# Side-chain replacements in a nanobody designed against VapC

The target is ribonuclease VapC from Nitrospirales. The site is a mostly helical surface that mixes charged and hydrophobic side chains.

Target sequence: MNRPFLIDSDVLIDYLKGFDLACDLMETHIDRIGLSVITIAEIRAGIKGREEEQAFEQFLSAIPHYDVTRTIAEMGGDWVRQFGRSHGVEIPDALIAATAATHNLELKTLNTKHYPMIKDLAQAYQKS

Starting nanobody: EVQLVESGGGLVQAGGSLRLSCVASGISIRRKALAWYRQPPGNERDWVATIYPLIKAYADSVKGRFTVSRDNAKNTLYLQMNSLEPEDTATYYCWDKERDIWGQGTLVTVSS

Structure prediction before any mutation:
Amino acid sequence: MNRPFLIDSDVLIDYLKGFDLACDLMETHIDRIGLSVITIAEIRAGIKGREEEQAFEQFLSAIPHYDVTRTIAEMGGDWVRQFGRSHGVEIPDALIAATAATHNLELKTLNTKHYPMIKDLAQAYQKS
Amino acid sequence: EVQLVESGGGLVQAGGSLRLSCVASGISIRRKALAWYRQPPGNERDWVATIYPLIKAYADSVKGRFTVSRDNAKNTLYLQMNSLEPEDTATYYCWDKERDIWGQGTLVTVSS
């Protein structure tokens, strides 16, 4: 089995909107999909009504989630210290990267500039 | 012109089944977030079910009894309704979430 995917917020939002390239990614790799609890928080912050809330809860029940542990928190914090000024790395992205590293997950994101700590990270797909 | 047209409503006995259809024109329903809502007589519209590309979500009142699905070749959204109860009596609407477009509705009456 190939490495599981960690799906970043931008990819998940594109998928929920029905964007073809995001849907292709998610459908082709459905058994490999997982989310950081940071991504869960980001999506919930944007929920606009009861339909979206119930739909997202039902989505979450079908896929693995990855918690932020103390080890992940420490690793993420260290990366903010290392890359914060130079690359604008902030706590949420650093924690997502630390989650991916800790669990050997392949991060799927469009914002590769936010992840200098991940070598050879390519965009999940190109939108233009 | 984008249109959604529901059909398949009618009178059915409690415990029975119906399948509703929502035919789209002017847009492709492929991978779109599409929903069913219902409006019981004298009440507000209630959410019933939504289909996303990879998941289906249901209101608690219909889980296990209703199934939403789509047929991309026919550009049609379906609602299979089983084990119908008188409380399911309503006008049923399909809804394109991204465009905020509604169909005209199809009436379902469940008799005891």

All structures and outcomes here are model predictions rather than experimental findings. Numbering is sequential along each chain, not by an antibody scheme. Each round modifies the best nanobody so far, called the parent sequence, and is compared with it.

Initially, the binder's CDR2 loop lies against target Tyr15, Met26, Ala55 and Phe59. Binder Arg30 and Arg31 in CDR1 and Lys97 in CDR3 form salt bridges with acidic target residues.

## Round 1

With p.Ala59Leu and p.Lys97Asn, the nanobody is predicted to bind far worse, and the parent sequence stays. Ala59 only grazes target Gln54, whereas Lys97 pairs with target Glu51 and Glu52. The variant cannot be placed reliably. Losing the positive charge is a plausible cause, although the replacements are not separated.

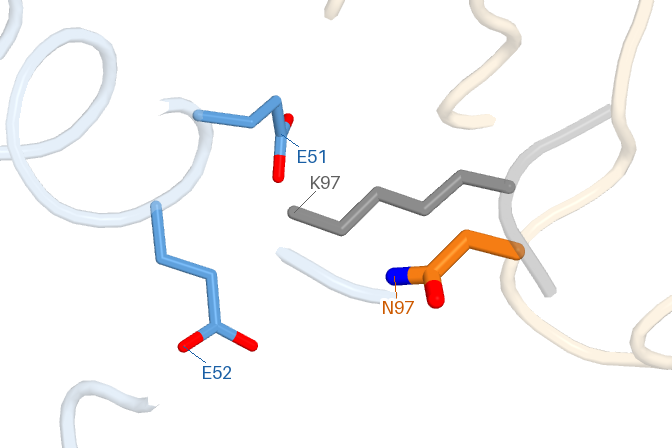
Replacement p.Lys97Asn beside target Glu51 and Glu52, with the old side chain gray, the new one orange and target residues blue. Throughout, dashed lines are the polar contacts of just the one model drawn; the description keeps to bonds found in a majority of the models.

## Round 2

The replacement p.Arg30Asp is predicted to bind far better and is carried forward. Arg30's salt bridge to target Asp20 disappears, and Asp30 has no lasting partner. Binder Arg31 leaves target Asp20 and Cys23 and packs against Glu27, while binder Lys32 and Ala33 settle against target Asp20 and Gly18. The benefit may come from this repositioning of CDR1.

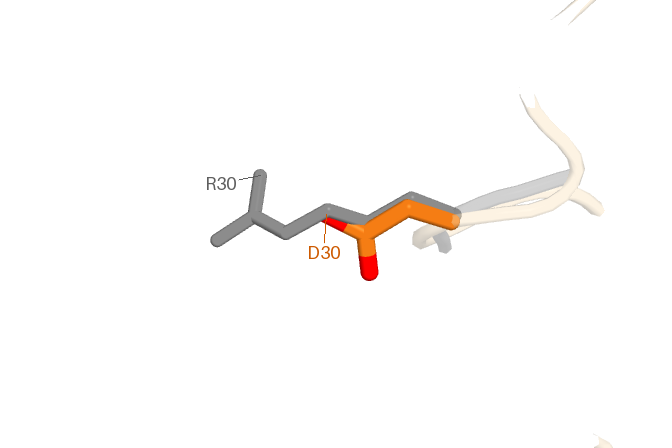
Replacement p.Arg30Asp, with the old binder laid onto the new pose and no target residue close enough to draw.

## Round 3

Predicted binding is essentially unchanged by p.Ser28Thr, which is not kept. Neither side chain makes sustained contact with the target, so the added methyl group probably has nothing to engage.

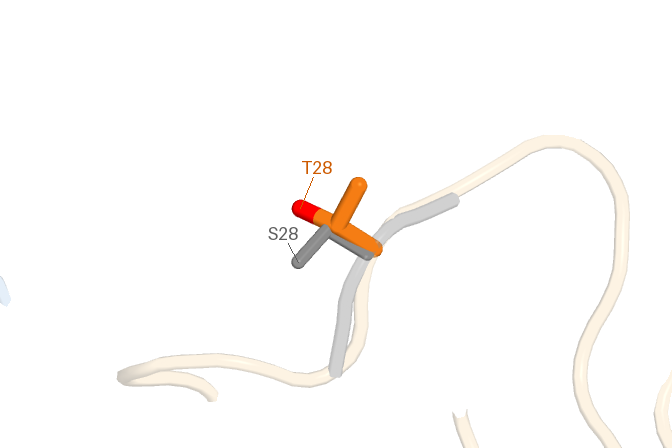
Replacement p.Ser28Thr, with no target residue close enough to draw.

## Round 4

Together, p.Tyr52Thr and p.Ile55Leu are predicted to bind far worse and are discarded. Tyr52 lies against target Tyr15, Leu16 and Ala55 and hydrogen-bonds to the Leu16 backbone. The shorter threonine reaches only Tyr15, though it adds a hydrogen bond there. Leu55 retains target Gln58 and Phe59 but loses Ala55. Thinner packing across this hydrophobic patch may explain the decline.

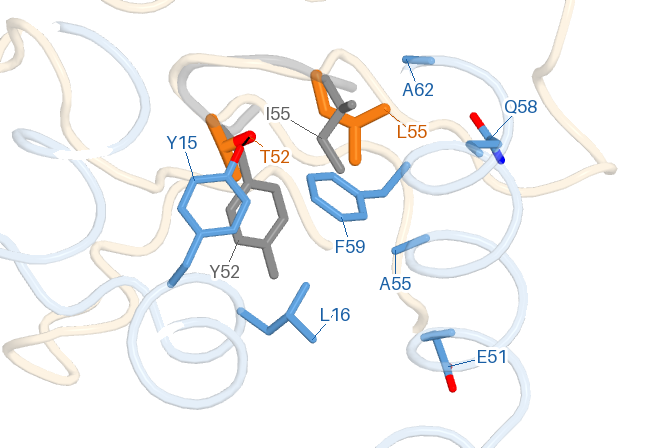
Replacements p.Tyr52Thr and p.Ile55Leu among target Tyr15, Leu16, Glu51, Ala55, Gln58, Phe59 and Ala62.

## Round 5

A variant carrying p.Lys32Gln and p.Tyr58Phe is predicted to bind far worse, leaving the parent sequence in place. Lys32 rests against target Asp20, which the neutral glutamine scarcely reaches, and binder Ala33 loses target Gly18. Either ring at position 58 only brushes target Gln54. The contacts therefore suggest a loosened CDR1.

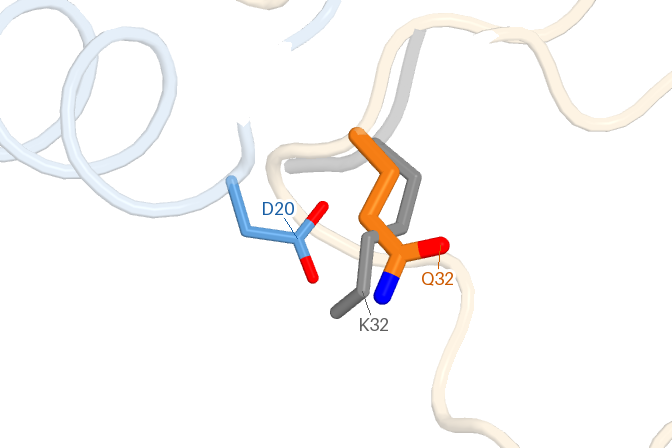
Replacement p.Lys32Gln beside target Asp20.

## Round 6

The pair p.Arg31Ser and p.Glu98Gly is predicted to bind better and enters the parent sequence. Serine preserves arginine's packing against target Glu27. Glu98 contacts target Phe19 and Asp20, including a backbone hydrogen bond, but puts its negative charge near that of Asp20. Glycine gives up those contacts and only skims target Lys17 and Gly18.

Relief of repulsion may contribute, as may a new hydrogen bond from binder Tyr52 to target Glu51. However, binder Asp30 now sits near the like-charged target Glu27.

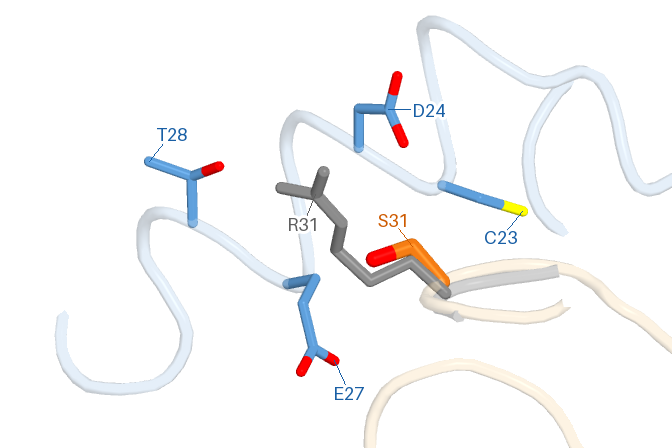
Replacement p.Arg31Ser near target Cys23, Asp24, Glu27 and Thr28.

## Round 7

Combining p.Ser31Pro, p.Pro53Thr, p.Ile55Leu and p.Lys97Arg gives a design predicted to bind far worse, and none is retained. Pro31 loses target Glu27. Thr53 keeps Glu27 but lacks proline's packing on target Tyr15 and Cys23 and its backbone hydrogen bond to Tyr15. Leu55 again misses target Ala55. Arg97 adds a salt bridge to target Glu52 but drops the hydrogen bond to the Leu16 backbone. The added charge pairing apparently cannot offset a poorer fit.

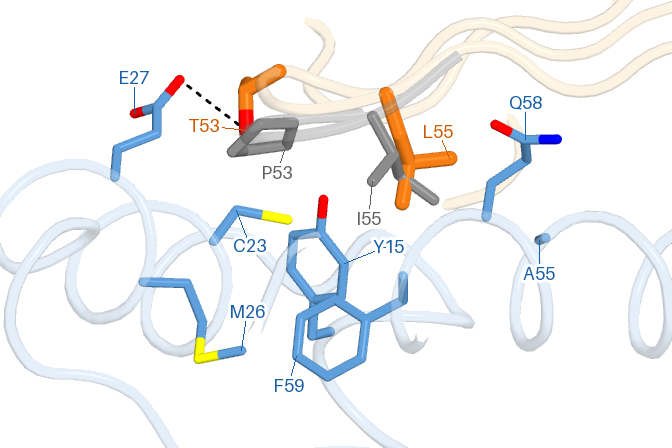
Replacements p.Pro53Thr and p.Ile55Leu among target Tyr15, Cys23, Met26, Glu27, Ala55, Gln58 and Phe59.

## Round 8

With p.Ala33Thr and p.Tyr52Trp, predicted binding is far worse, so both are dropped. Thr33 sits closer against target Gly18. Trp52 preserves tyrosine's packing and backbone hydrogen bond, but touches target Glu51 without hydrogen-bonding to it. Binder Pro53 cedes its hydrogen bond with target Tyr15 to binder Leu54, and binder Ser31 leaves target Glu27. The added bulk may displace the loops.

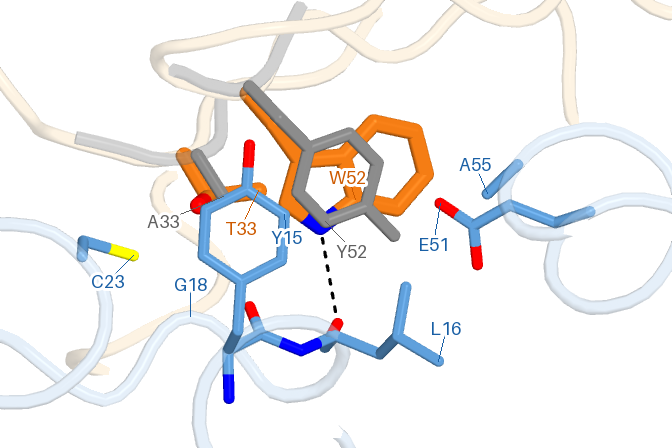
Replacements p.Ala33Thr and p.Tyr52Trp among target Tyr15, Leu16, Gly18, Cys23, Glu51 and Ala55.

## Round 9

The set p.Ser28Asp, p.Asp30Arg, p.Ser31Arg and p.Gly98Tyr is predicted to bind far worse and is not adopted. Asp28 and Arg30 find no stable partners, while Tyr98 leans on target Lys17. Arg31 forms salt bridges with target Asp20, Asp24 and Glu27, which looks favorable in isolation. Yet the hydrogen bond to target Tyr15 again moves from binder Pro53 to Leu54, suggesting that these bridges accompany a less suitable CDR2 position.

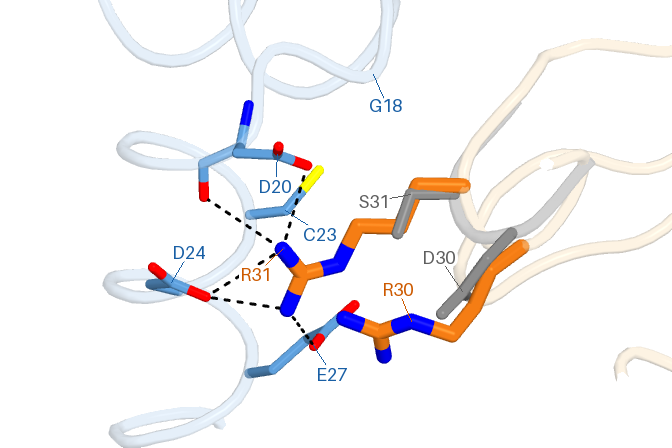
Replacements p.Asp30Arg and p.Ser31Arg near target Gly18, Asp20, Cys23, Asp24 and Glu27, with the old binder laid onto the new pose.

## Round 10

Introducing p.Tyr52His and p.Tyr58Arg yields a nanobody predicted to bind far worse, and the parent sequence stands. No dependable pose emerges. Tyr58 is peripheral, whereas Tyr52 combines hydrophobic packing with hydrogen bonds to target Leu16 and Glu51. The shorter, more polar histidine may be unable to do both.

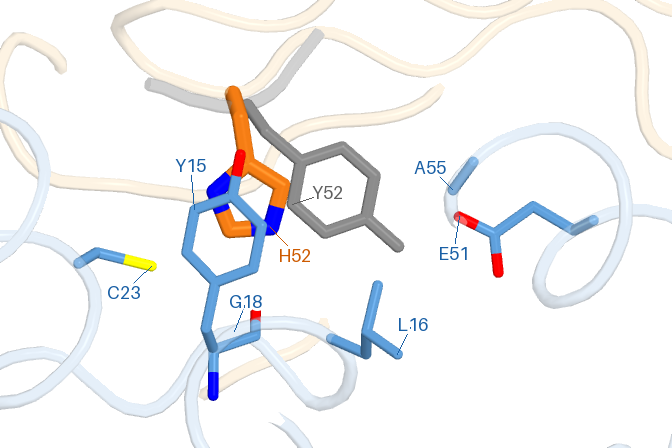
Replacement p.Tyr52His, laid onto the earlier design's pose, among target Tyr15, Leu16, Gly18, Cys23, Glu51 and Ala55.

## Round 11

The replacements p.Lys97Val and p.Arg99Trp are predicted to bind far worse and are set aside. In the parent sequence, Lys97 engages target Leu16, Lys17 and Glu51, and Arg99 pairs with target Asp20. Neither hydrophobic substitute can form a salt bridge, which may explain why the variant's placement is uncertain.

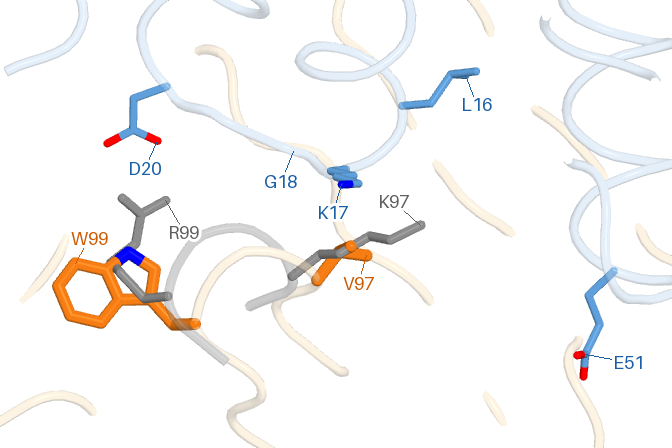
Replacements p.Lys97Val and p.Arg99Trp near target Leu16, Lys17, Gly18, Asp20 and Glu51.

## Round 12

On its own, p.Tyr58Ile makes little difference to predicted binding and is not kept. Both side chains have only marginal contact with target Gln54. A new hydrogen bond from binder Asp60 to that glutamine brings no evident benefit.

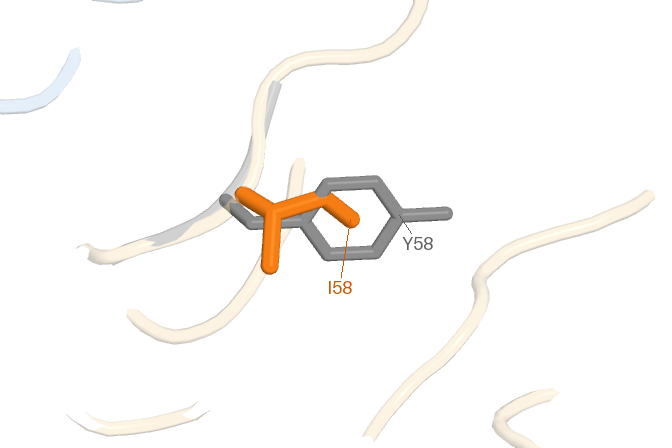
Replacement p.Tyr58Ile, with no target residue close enough to draw.

## Round 13

With p.Asp30Ala and p.Tyr58Arg, the design is predicted to bind about as well as the parent sequence, which remains. Alanine removes the negative charge near target Glu27. Arg58 stays peripheral, and binder Lys63 loses its hydrogen bond to target Gln54. Asp30 thus appears dispensable, and the tolerance of Arg58 points to His52 as the likelier cause in round 10.

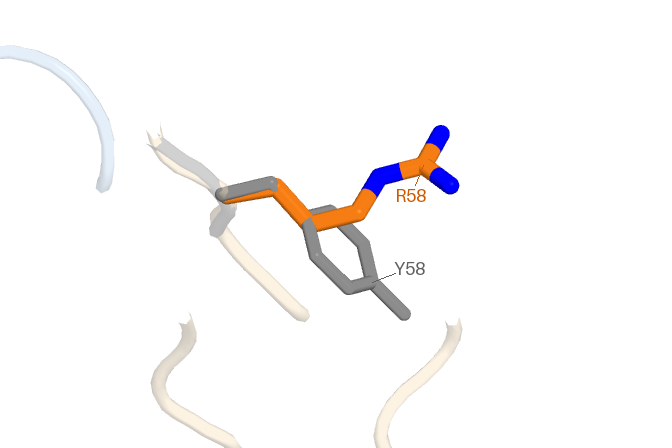
Replacement p.Tyr58Arg, with no target residue close enough to draw.

## Round 14

The combination of p.Ser28Thr, p.Asp30Arg, p.Ser31Ala and p.Thr50Ser is predicted to bind better and becomes the parent sequence. Thr28 stays clear of the target, and Arg30 grazes target Glu27 without aspartate's repulsion. Ala31 maintains packing on Glu27, and Ser50 preserves the hydrogen bond to target Glu51.

Binder Tyr52 and Pro53 gain packing on target Glu51 and Met26, respectively, suggesting a snugger CDR2, although no single replacement can be credited. Arg30's return implies that its effect depends on its neighbors.

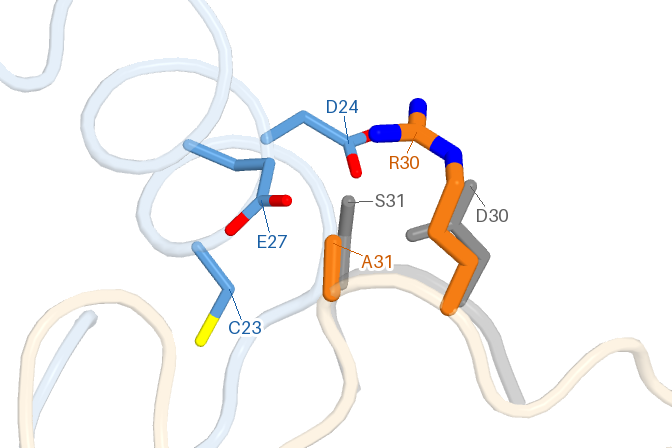
Replacements p.Asp30Arg and p.Ser31Ala near target Cys23, Asp24 and Glu27.

## Round 15

Applying p.Ala31Ser, p.Pro53Asn, p.Lys97Tyr and p.Arg99Tyr produces a variant predicted to bind far worse, and it is discarded. It has no trustworthy pose. Ser31 has been tolerated before, so likelier causes are the loss of both CDR3 salt bridges and of the proline nestled against target Tyr15, Cys23, Met26 and Glu27.

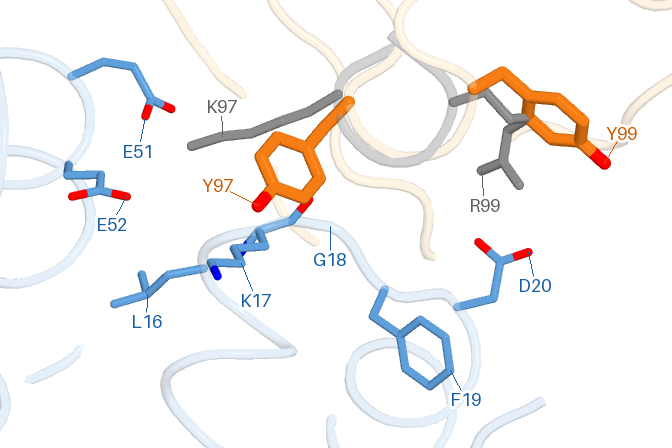
Replacements p.Lys97Tyr and p.Arg99Tyr, laid onto the earlier design's pose, near target Leu16, Lys17, Gly18, Phe19, Asp20, Glu51 and Glu52.

## Round 16

For p.Arg30Lys, p.Pro53Glu, p.Leu54Arg and p.Ala57Met, predicted binding is far worse, and the parent sequence is retained. The model finds no convincing placement. Glu53 would bring a negative charge toward target Glu27, and Arg54 would put a charge where leucine meets the hydrophobic target Met26 and Ile30. Met57 might also crowd target Gln54, while Lys30 is a conservative change at the edge.

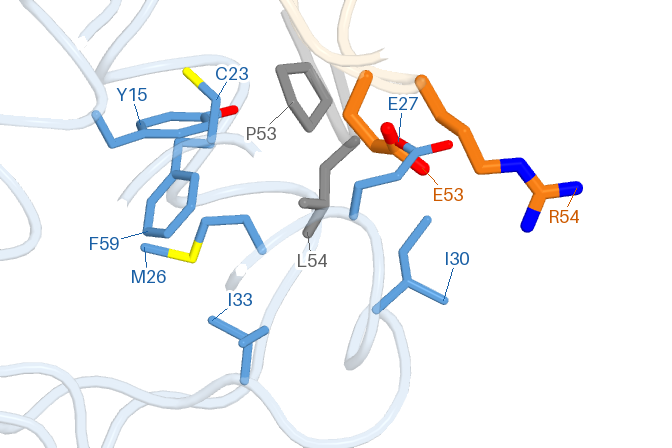
Replacements p.Pro53Glu and p.Leu54Arg, laid onto the earlier design's pose, among target Tyr15, Cys23, Met26, Glu27, Ile30, Ile33 and Phe59.

## Round 17

The single replacement p.Tyr58Phe leaves predicted binding roughly level and is not adopted. With or without its hydroxyl, the ring hardly reaches target Gln54. This suggests that Gln32 is the damaging change in round 5, although the parent sequence differs.

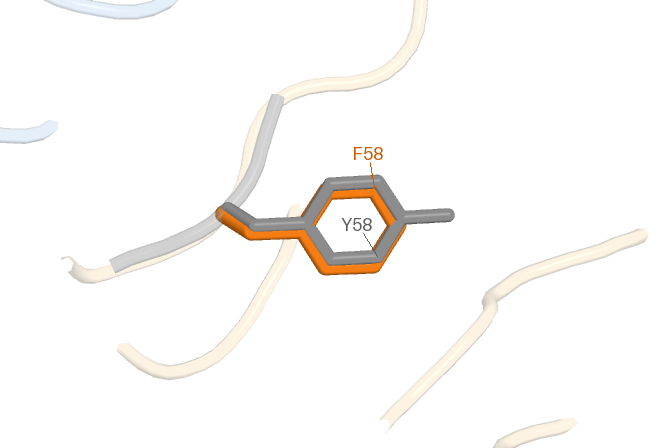
Replacement p.Tyr58Phe, with no target residue close enough to draw.

## Final design and requirements of the site

The best design comes from round 14. It has a confidently modelled interface and is predicted to bind far better than the starting nanobody. Its net changes are p.Ser28Thr, p.Arg31Ala, p.Thr50Ser and p.Glu98Gly.

Final nanobody: EVQLVESGGGLVQAGGSLRLSCVASGITIRAKALAWYRQPPGNERDWVASIYPLIKAYADSVKGRFTVSRDNAKNTLYLQMNSLEPEDTATYYCWDKGRDIWGQGTLVTVSS

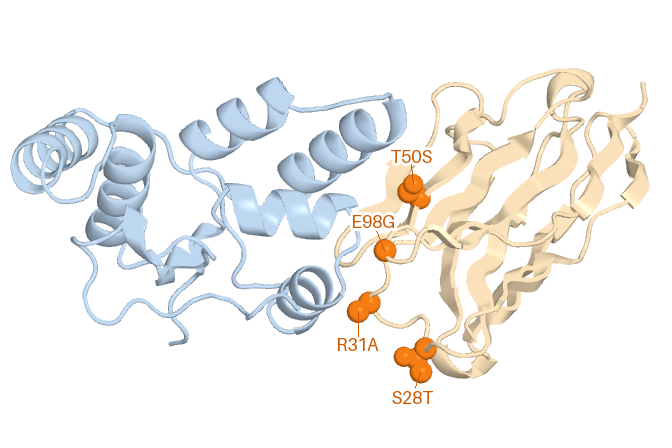
The final complex, with the target pale blue, the binder pale orange and side chains that differ from the start shown as orange spheres.

The predictions favor a closely fitted, largely hydrophobic CDR2. Binder Tyr52 spans target Tyr15, Leu16 and Ala55 while hydrogen-bonding to Glu51 and the Leu16 backbone. Binder Pro53, Leu54 and Ile55 extend the packing across target Cys23, Met26, Ile30 and Gln58, and a small hydroxyl side chain at binder position 50 also reaches target Glu51.

Around this core, the predictions favor binder Lys97 facing target Glu51, binder Lys32 and Arg99 beside target Asp20, and small residues at binder positions 31 and 98. Binder positions 28 and 58 appear permissive, and position 30 depends on context.

Although the evidence comes mostly from combined replacements, the predictions argue against resizing binder Tyr52, putting polar or charged residues at positions 53 and 54, neutralizing the flanking positive charges, or placing an acid beside target Asp20. They also discourage adding salt bridges at the expense of the CDR2 fit.